Student: Which surface of the target does this nanobody cover?

Tutor: It covers a patch of helices, strands and loops, with both hydrophobic and polar side chains, on a sequence from the IIABC components of the Streptococcus trehalose PTS system. All structures and outcomes here are computed predictions, untested by experiment.

Student: The target sequence is: MNHEPVELTSVEIISPLTGQVKELSQATDPIFASGVMGQGLVIEPSQGELTSPVNGTVTVLFPTKHAIGIVSDEGVELLIHIGMDTVGLDGKGFESLVVQGDHVTVGQQLIRFDMDVIKAAGLVTETPVIITNQDAYTATIPGTYPTTIQAGASLMVATRI

The starting nanobody is: QVQLVESGGGLVQPRGSLRLSCAASGFVSNILVMSWYRQAPGKEREMVSTINLRRPATNYSDSVKGRFTISRDNAKNTVYLHMNSLKPEDTAVYYCNAYSFAPSPWGQGTQVTVSS

Backbone model:
């Protein structure tokens, strides 16, 4: 009996930020660097605009607007966390352009953030972009680091396991 | 705000065992990951173990891997650190912390002392 190979579903994850890309293992917070949250990358933004990396649904919008969870139409679960310890700003410097439950499309503006407010508070702006359902998808990530990326460029590919 | 209370520390002999508990209250539905840290006298606080509350994922520092096990009881909003084969170098104040979209300040911790 002939069986064709199972074709894997792949989802292109588009960069939600313009900035420098670093390996996730280089994140300053071990919660991200250890991979316990999932696989991904860190982006050090040069601009305070976050756009959607996928066509999908906003599943979590943190009340302080510093982090957002999105599930792609294909089922990839993403967490984007703007800066480190930025929950402590109580939403100062963050403006959401979407609400939880919204369907969003690639490149759609999600959050504006004021990098000067974050830096004036003594906080870093490094931003993990994490696939959180690593039991269902694995990331293919380019091996060249550090590199600069523009919002809208291909960041990584999630492939169904 | 999330409030975390550590307990279960004590004095134990080398090669002994302890179970630490971290009970969470407040906005507990917003917690994604919980971690154990420790701080020995004169040293910086270091991560010991981390558990994802939504996926079957854990992490351990190299110094405790194979000896410590982190586990969770989501119904009780509690995370445990099962510490086996304890060594004097495990002596520290142990703290838990939560990654959540509500603030999670450090608690007082629980003292573990391993002495012969």
């Amino acid at each position: 009996m002939n069986h064709e190979p199972v074709e894997l579903t792949s989802v292109e994850i588009i960069s939600p930020l313009t900035g420098q890309v670093k390996e996730l293992s280089q994140a300053t917070d071990p919660i991200f660097a250890s991979g316990v949250m999932g696989q991904g990358l860190v982006i050090e933004p040069s601009q305070g605009e976050l756009t959607s990396p996928v066509n999908g649904t906003v599943t979590v919008l943190f009340p302080t607007k510093h982090a957002i969870g999105i599930v792609s139409d294909e089922g990839v679960e993403l967490l984007i966390h703007i800066g480190m310890d930025t929950v402590g700003l109580d939403g100062k410097g963050f403006e959401s352009l979407v609400v939880q439950g919204d369907h969003v499309t690639v490149g759609q503006q999600l959050i504006r953030f004021d990098m000067d407010v974050i830096k004036a508070a003594g906080l870093v702006t490094e931003t993990p972009v994490i696939i959180t359902n690593q039991d269902a998808y694995t990331a293919t990530i380019p091996g060249t680091y550090p590199t600069t990326i523009q919002a809208g460029a291909s960041l990584m590919v999630a492939t169904r396991i | 705000q999330v409030q975390l209370v550590e307990s279960g520390g004590g004095l134990v002999q080398p090669r002994g065992s302890l179970r630490l508990s971290c009970a969470a209250s407040g906005f507990v539905s917003n917690i994604l990951v919980m971690s154990w840290y420790r701080q020995a006298p004169g040293k910086e606080r270091e991560m010991v173990s981390t558990i994802n509350l939504r996926r079957p994922a854990t992490n351990y520092s190299d110094s405790v891997k194979g000896r410590f096990t982190i586990s969770r009881d989501n119904a009780k909003n509690t995370v445990y650190l099962h510490m086996n084969s304890l060594k004097p170098e495990d002596t520290a104040v142990y703290y838990c912390n939560a990654y959540s979209f509500a603030p999670s300040p450090w608690g007082q911790g629980t003292q573990v002392t391993v002495s012969s």

With each chain numbered sequentially, rather than by an antibody scheme, what touches what?

Tutor: In the binder's CDR1, Val33 rests on target Ile31 and Met37, while framework Met47 meets target Pro30. In CDR2, Thr50, Asn52 and Ala57 gather around target Val36, Asn59 touches target Ser34, and Arg55 pairs with target Glu77 and Asp135. In CDR3, Tyr99 contacts target Ile31, Phe32, Met37 and His81, and Phe101 lies against target Phe62.

Student: That start is our working design. What happens with Ser35Asn in CDR1, where the serine only grazes target Ile31?

Tutor: The substitution is predicted to be deleterious. Asparagine grazes the same residue, so the contacts don't explain the loss.

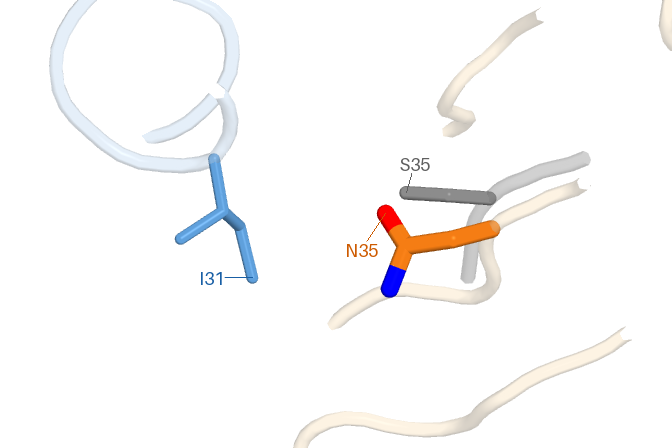
Binder Ser35Asn beside target Ile31, with the old side chain gray, the new one orange and the target blue. Dashes in these pictures mark polar contacts in a single prediction; the text goes by what most predictions agree on, which may be fewer bonds.

Student: Binder Asn52 hydrogen-bonds to the backbone of target Val36. How does Asn52Arg fare?

Tutor: The modelled interaction gets weaker. Arginine keeps that bond and adds others to target Gln134 and the backbones of Met37 and Thr132. It also leans on Met37, which binder Tyr99 stops touching. That lost packing, or the cost of confining a long charged side chain, may outweigh the extra bonds.

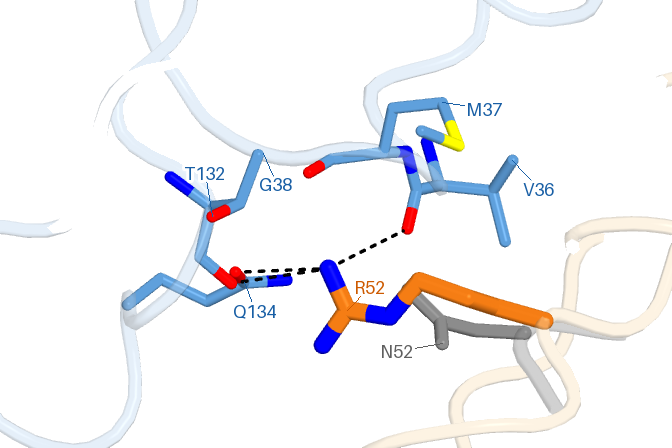
Binder Asn52Arg with target Val36, Met37, Thr132 and Gln134.

Student: Another variant combines Asn59Arg and Tyr99Gly. The asparagine touches target Ser34; the tyrosine covers target Ile31, Phe32 and Met37 and hydrogen-bonds to His81.

Tutor: Together they are predicted to be neutral, and the working design stays. Arg59 still touches target Ser34, while Gly99 merely brushes target Ile31. The binder shifts, bringing its Asn30, Ser100 and Phe101 against target Phe62, His66 and Phe32, respectively. These contacts may compensate for the missing ring.

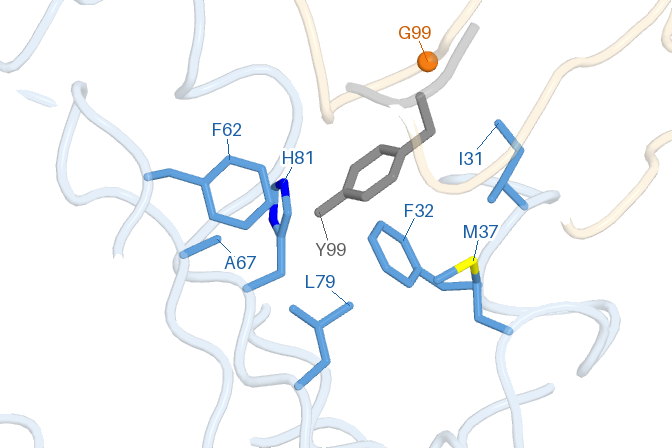
Binder Tyr99Gly with target Ile31, Phe32, Met37, Phe62, Leu79 and His81.

Student: What about Asn52Thr with Arg55His? Asn52 bonds to the backbone of target Val36, and Arg55 forms salt bridges with target Glu77 and Asp135 while resting on Asn133.

Tutor: This pair is predicted to be severely damaging. The binder can no longer be placed reliably, so its new contacts are unknown. Histidine is shorter than arginine and mostly uncharged, which probably suits the acidic site poorly, but either substitution could contribute.

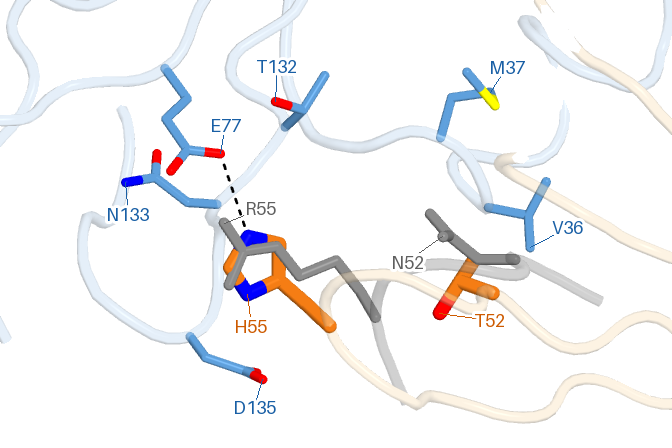
Binder Arg55His and Asn52Thr with target Val36, Glu77, Asn133 and Asp135.

Student: Val33Ala shortens the CDR1 side chain lying against target Ile31 and Met37. What follows?

Tutor: It is predicted to be beneficial, and this variant becomes the working design. Alanine hardly reaches those residues, but binder Tyr99 gains contact with target Phe62 and Leu79, and binder Asn59 with target Val36. A smaller residue may let its neighbours settle closer to the hydrophobic surface.

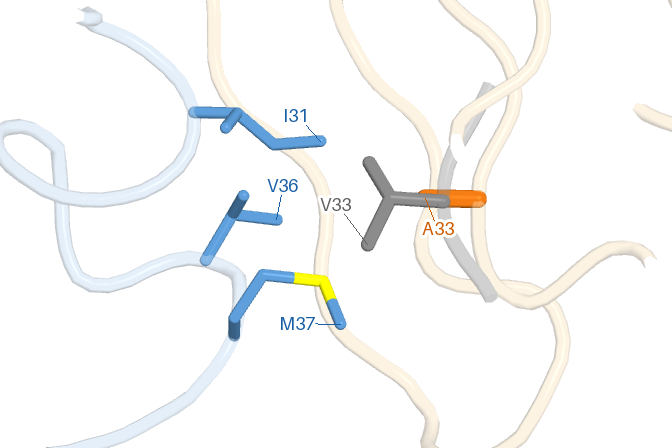
Binder Val33Ala with target Ile31, Val36 and Met37.

Student: In CDR3, Ser100 only skims target Phe62. What does Ser100Asp do?

Tutor: It is predicted to be tolerated, without an advantage, and is not kept. Aspartate skims the same ring. Binder Phe101 gains contacts with target His66, Ala67 and Leu79, while binder Tyr99 loses its packing against target Phe62, Leu79 and His81. The gains and losses plausibly cancel.

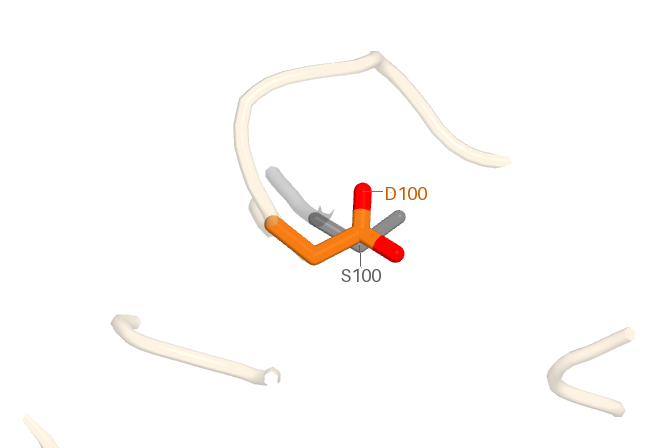
Binder Ser100Asp, with no target residue near enough to be drawn.

Student: Tyr99Phe removes the hydroxyl from a binder ring now touching target Ile31, Phe32, Met37, Phe62, Leu79 and His81. How does that turn out?

Tutor: The modelled interaction gets stronger, so Phe99 joins Ala33 in the working design. The ring retains all those contacts except target Phe62. This pocket is largely nonpolar, and a buried hydroxyl is costly without a good partner, so phenylalanine probably fills it at less expense.

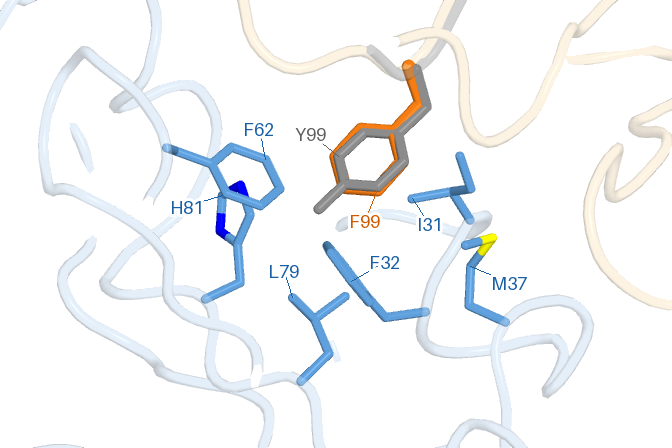
Binder Tyr99Phe among target Ile31, Phe32, Met37, Phe62, Leu79 and His81.

Student: And Thr58Ser with Pro103Phe? Thr58 in CDR2 lightly touches target Val36, as Pro103 in CDR3 does target Val87.

Tutor: The combination is predicted to be deleterious. Ser58 keeps its light touch, but Phe103 finds no lasting partner on the target. Losing proline's rigidity might loosen CDR3, although the two effects cannot be separated.

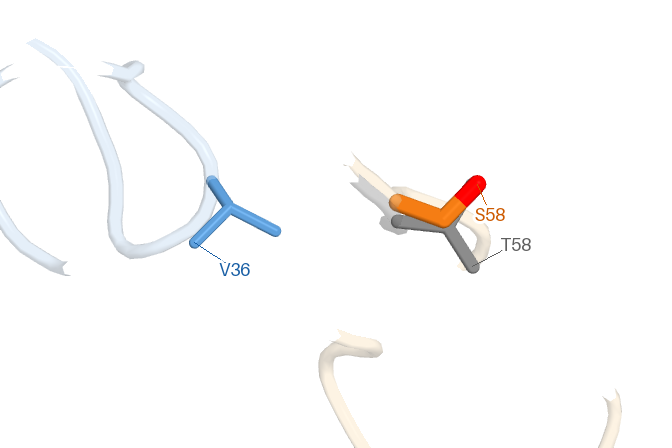
Binder Thr58Ser beside target Val36.

Student: Arg55Trp replaces the binder arginine that bridges target Glu77 and Asp135 and lies on Asn133. What is the prediction?

Tutor: The modelled interaction gets much weaker. Tryptophan rests against target Gln134, both salt bridges disappear, and binder Asn59 leaves target Val36. An uncharged ring apparently cannot replace a positive group between carboxylates.

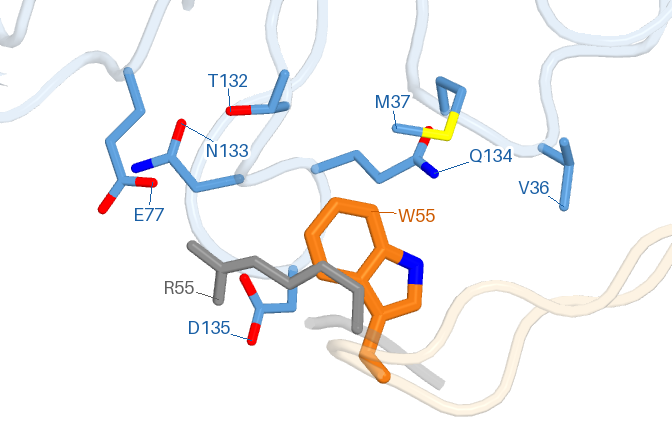
Binder Arg55Trp with target Glu77, Asn133, Gln134 and Asp135.

Student: Ala57 in CDR2 is just within reach of target Val36 and Gln134. Does Ala57Ser change anything?

Tutor: It is predicted to be neutral, so alanine stays. Serine makes a hydrogen bond to the backbone of target Val36, but that may only repay the bonds its hydroxyl gives up with water.

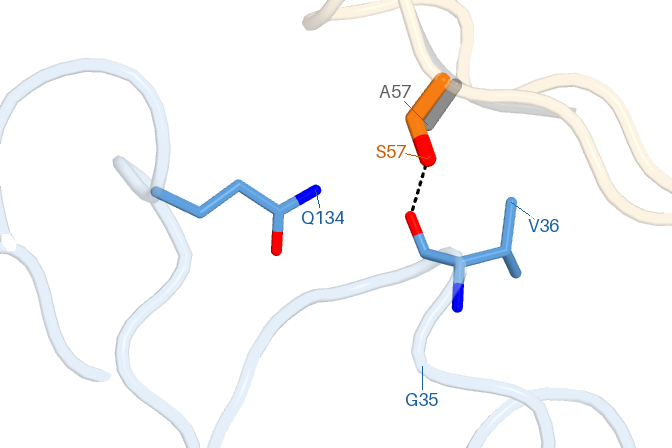
Binder Ala57Ser with target Gly35, Val36 and Gln134.

Student: Suppose Arg55Glu comes with Phe99Arg. Arg55 pairs with target Glu77 and Asp135, and Phe99 sits among target Ile31, Phe32, Met37, Leu79 and His81.

Tutor: That variant is predicted to be highly damaging. Glu55 touches target Asn133 and bonds to the backbone of Asp135, but brings negative charge close to that aspartate. Arg99 forms a salt bridge with target Asp29 and keeps only Ile31 from the pocket. Charge repulsion and lost hydrophobic packing probably both matter.

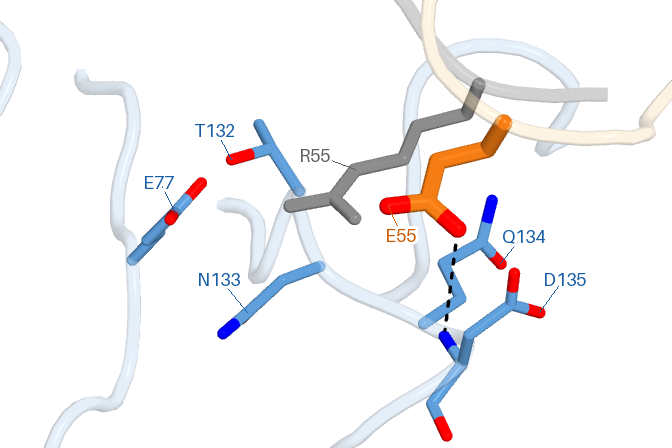
Binder Arg55Glu with target Glu77, Asn133 and Asp135.

Student: What about Arg55Gly alone, removing the binder side chain that reaches target Glu77, Asn133 and Asp135?

Tutor: It is predicted to be strongly deleterious. Glycine makes no persistent target contact. Binder Leu32 picks up target Met37, while binder Asn59 loses target Val36. Since both a tiny and a bulky replacement fare badly, the missing salt bridges are the likeliest shared cause.

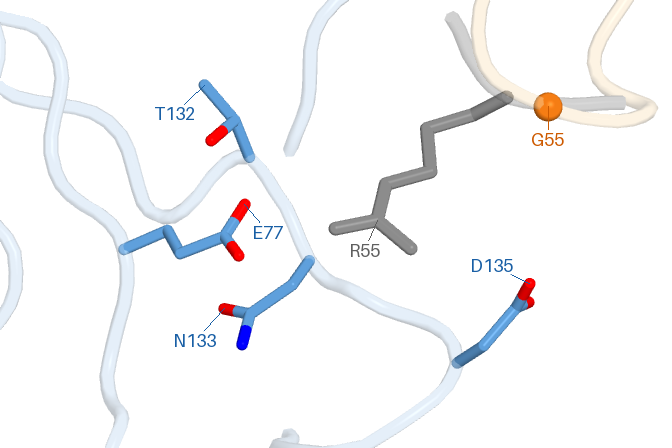
Binder Arg55Gly with target Glu77, Thr132, Asn133 and Asp135.

Student: How do Ala33Trp and Arg55Lys do together? The alanine brushes target Ile31 and Met37, and the arginine holds the same acidic pair.

Tutor: They are predicted to be very damaging, and no dependable arrangement of the complex emerges. Lysine retains the charge but lacks arginine's broad hydrogen-bonding group, while tryptophan may crowd the interface. This variant cannot tell us whether lysine alone would serve.

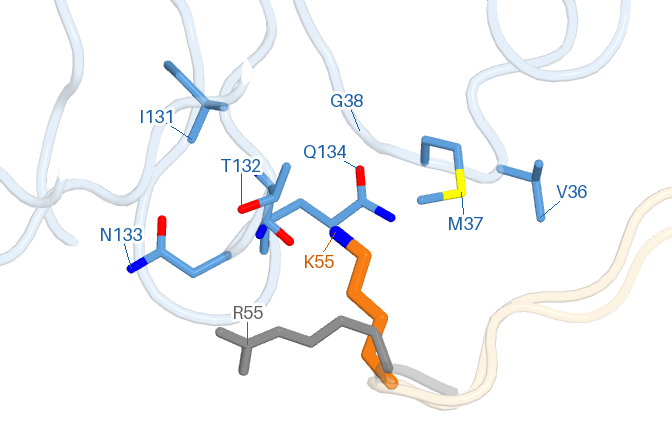
Binder Arg55Lys, laid onto the earlier design's pose, with target Val36, Met37, Thr132, Asn133 and Gln134.

Student: And Ala33His by itself, at that binder position bordering target Ile31 and Met37?

Tutor: The modelled interaction becomes far weaker, with the binder's placement too uncertain to read contacts. Given that alanine outperforms valine here, a reasonable inference is that there is little room for a ring, particularly a polar one.

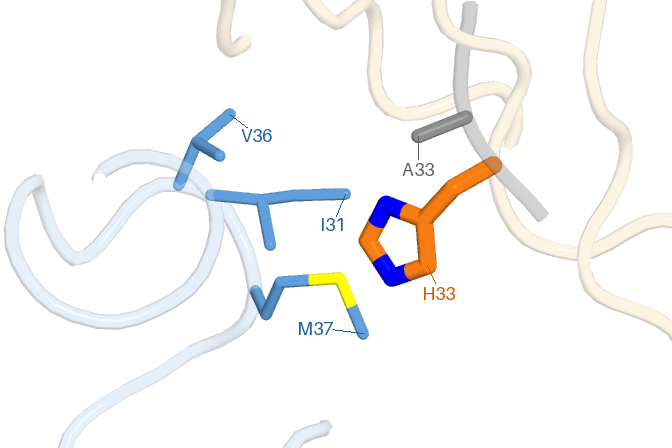
Binder Ala33His with target Ile31, Val36 and Met37.

Student: Take Leu32Phe with Phe99Leu. Leu32 in CDR1 grazes target Met37 and Phe62, while Phe99 fills the pocket of target Ile31, Phe32, Met37, Leu79 and His81.

Tutor: This combination is predicted to be markedly deleterious. The binder's new Phe32 lies against target Val60 and Phe62, but Leu99 holds only target Ile31 and Met37. Leucine may underfill the pocket, though neither substitution is isolated.

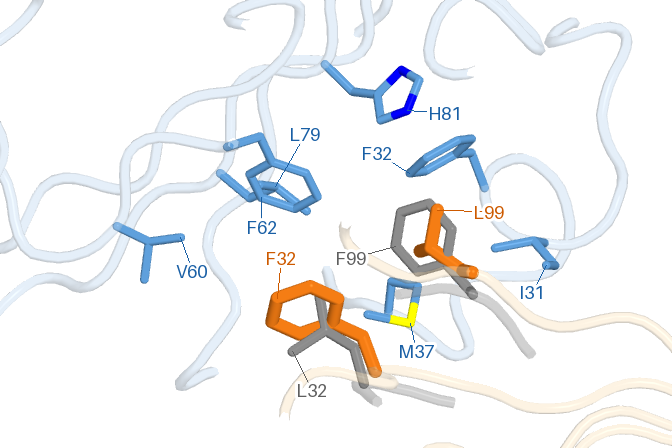
Binder Phe99Leu and Leu32Phe with target Ile31, Phe32, Met37, Val60, Phe62, Leu79 and His81.

Student: Ala57Gly removes the binder methyl group that skims target Val36 and Gln134. What results?

Tutor: The modelled interaction is about unchanged, and the working design keeps alanine. Glycine retains a faint contact with target Val36. With serine also tolerated, the choice among small residues seems to matter little here.

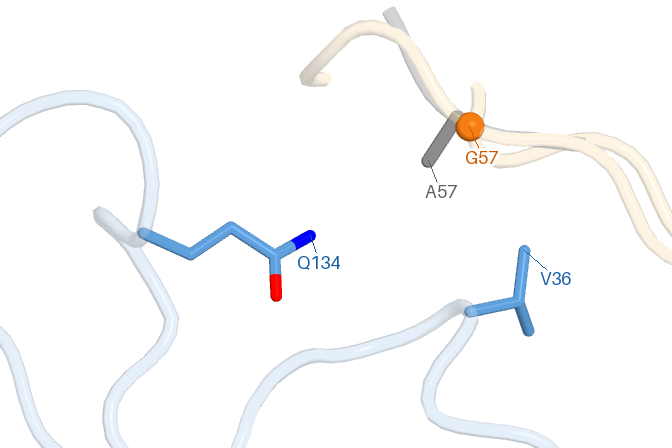
Binder Ala57Gly with target Val36 and Gln134.

Student: What of Thr50Pro with Phe101Leu? Thr50 in CDR2 rests on target Val36, and Phe101 in CDR3 on target Val60 and Phe62.

Tutor: The pair is predicted to be advantageous, and both enter the working design. Each new residue keeps its predecessor's partners. Binder framework Tyr37 gains contact with target Pro30, and binder Asn59 trades packing against target Val36 for a hydrogen bond to the backbone of Ser34. These nonpolar side chains may seat the binder more comfortably, but neither can be credited alone.

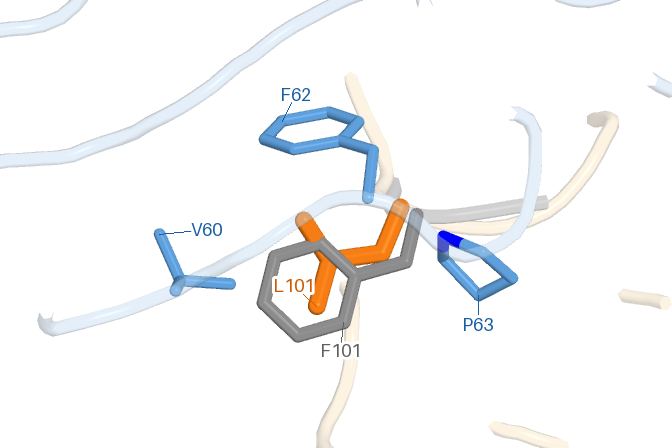
Binder Phe101Leu with target Val60, Phe62 and Pro63.

Student: Val28 in CDR1 has no consistent contact with the target. How does Val28Thr compare?

Tutor: It is predicted to be neutral and is not carried forward. Threonine also stays clear of the target, which probably explains why this similarly sized replacement matters so little.

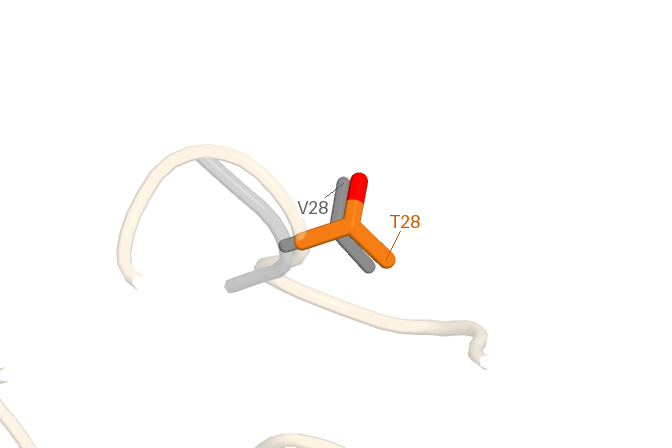
Binder Val28Thr, with no target residue near enough to be drawn.

Student: Which design comes out best overall?

Tutor: The one carrying Val33Ala, Thr50Pro, Tyr99Phe and Phe101Leu. Its modelled interaction is far stronger than that of the start, and its interface is predicted with confidence.

Its sequence is: QVQLVESGGGLVQPRGSLRLSCAASGFVSNILAMSWYRQAPGKEREMVSPINLRRPATNYSDSVKGRFTISRDNAKNTVYLHMNSLKPEDTAVYYCNAFSLAPSPWGQGTQVTVSS

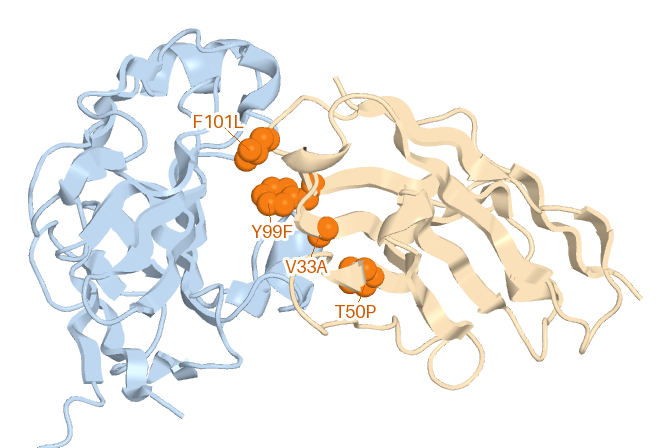
The whole final complex, with the target pale blue, the binder pale orange and the side chains that differ from the start as orange spheres.

Student: So what does this target want from a binder?

Tutor: The predictions favor two anchors. One is binder Arg55, pairing with target Glu77 and Asp135. The other is binder Phe99, filling the pocket of target Ile31, Phe32, Met37, Leu79 and His81, although one variant with a shifted pose manages without a ring there.

Around these, they favor a small alanine at binder position 33, and Asn52 and Asn59 bonding to the target backbone at Val36 and Ser34. Binder Pro50 and Leu101 are favored as a pair, giving nonpolar cover to target Val36, Val60 and Phe62. Framework Tyr37 and Met47 meet target Pro30, binder Pro103 meets target Val87, and binder positions 28, 57 and 100 accept the modest changes tried.

The predictions argue against removing or reversing the charge at binder position 55, adding bulk at 33, or placing arginine at 52 or asparagine at 35. Leucine and arginine at 99 also look unfavorable, though only paired substitutions support that. Extra hydrogen bonds alone do not ensure a stronger modelled interaction.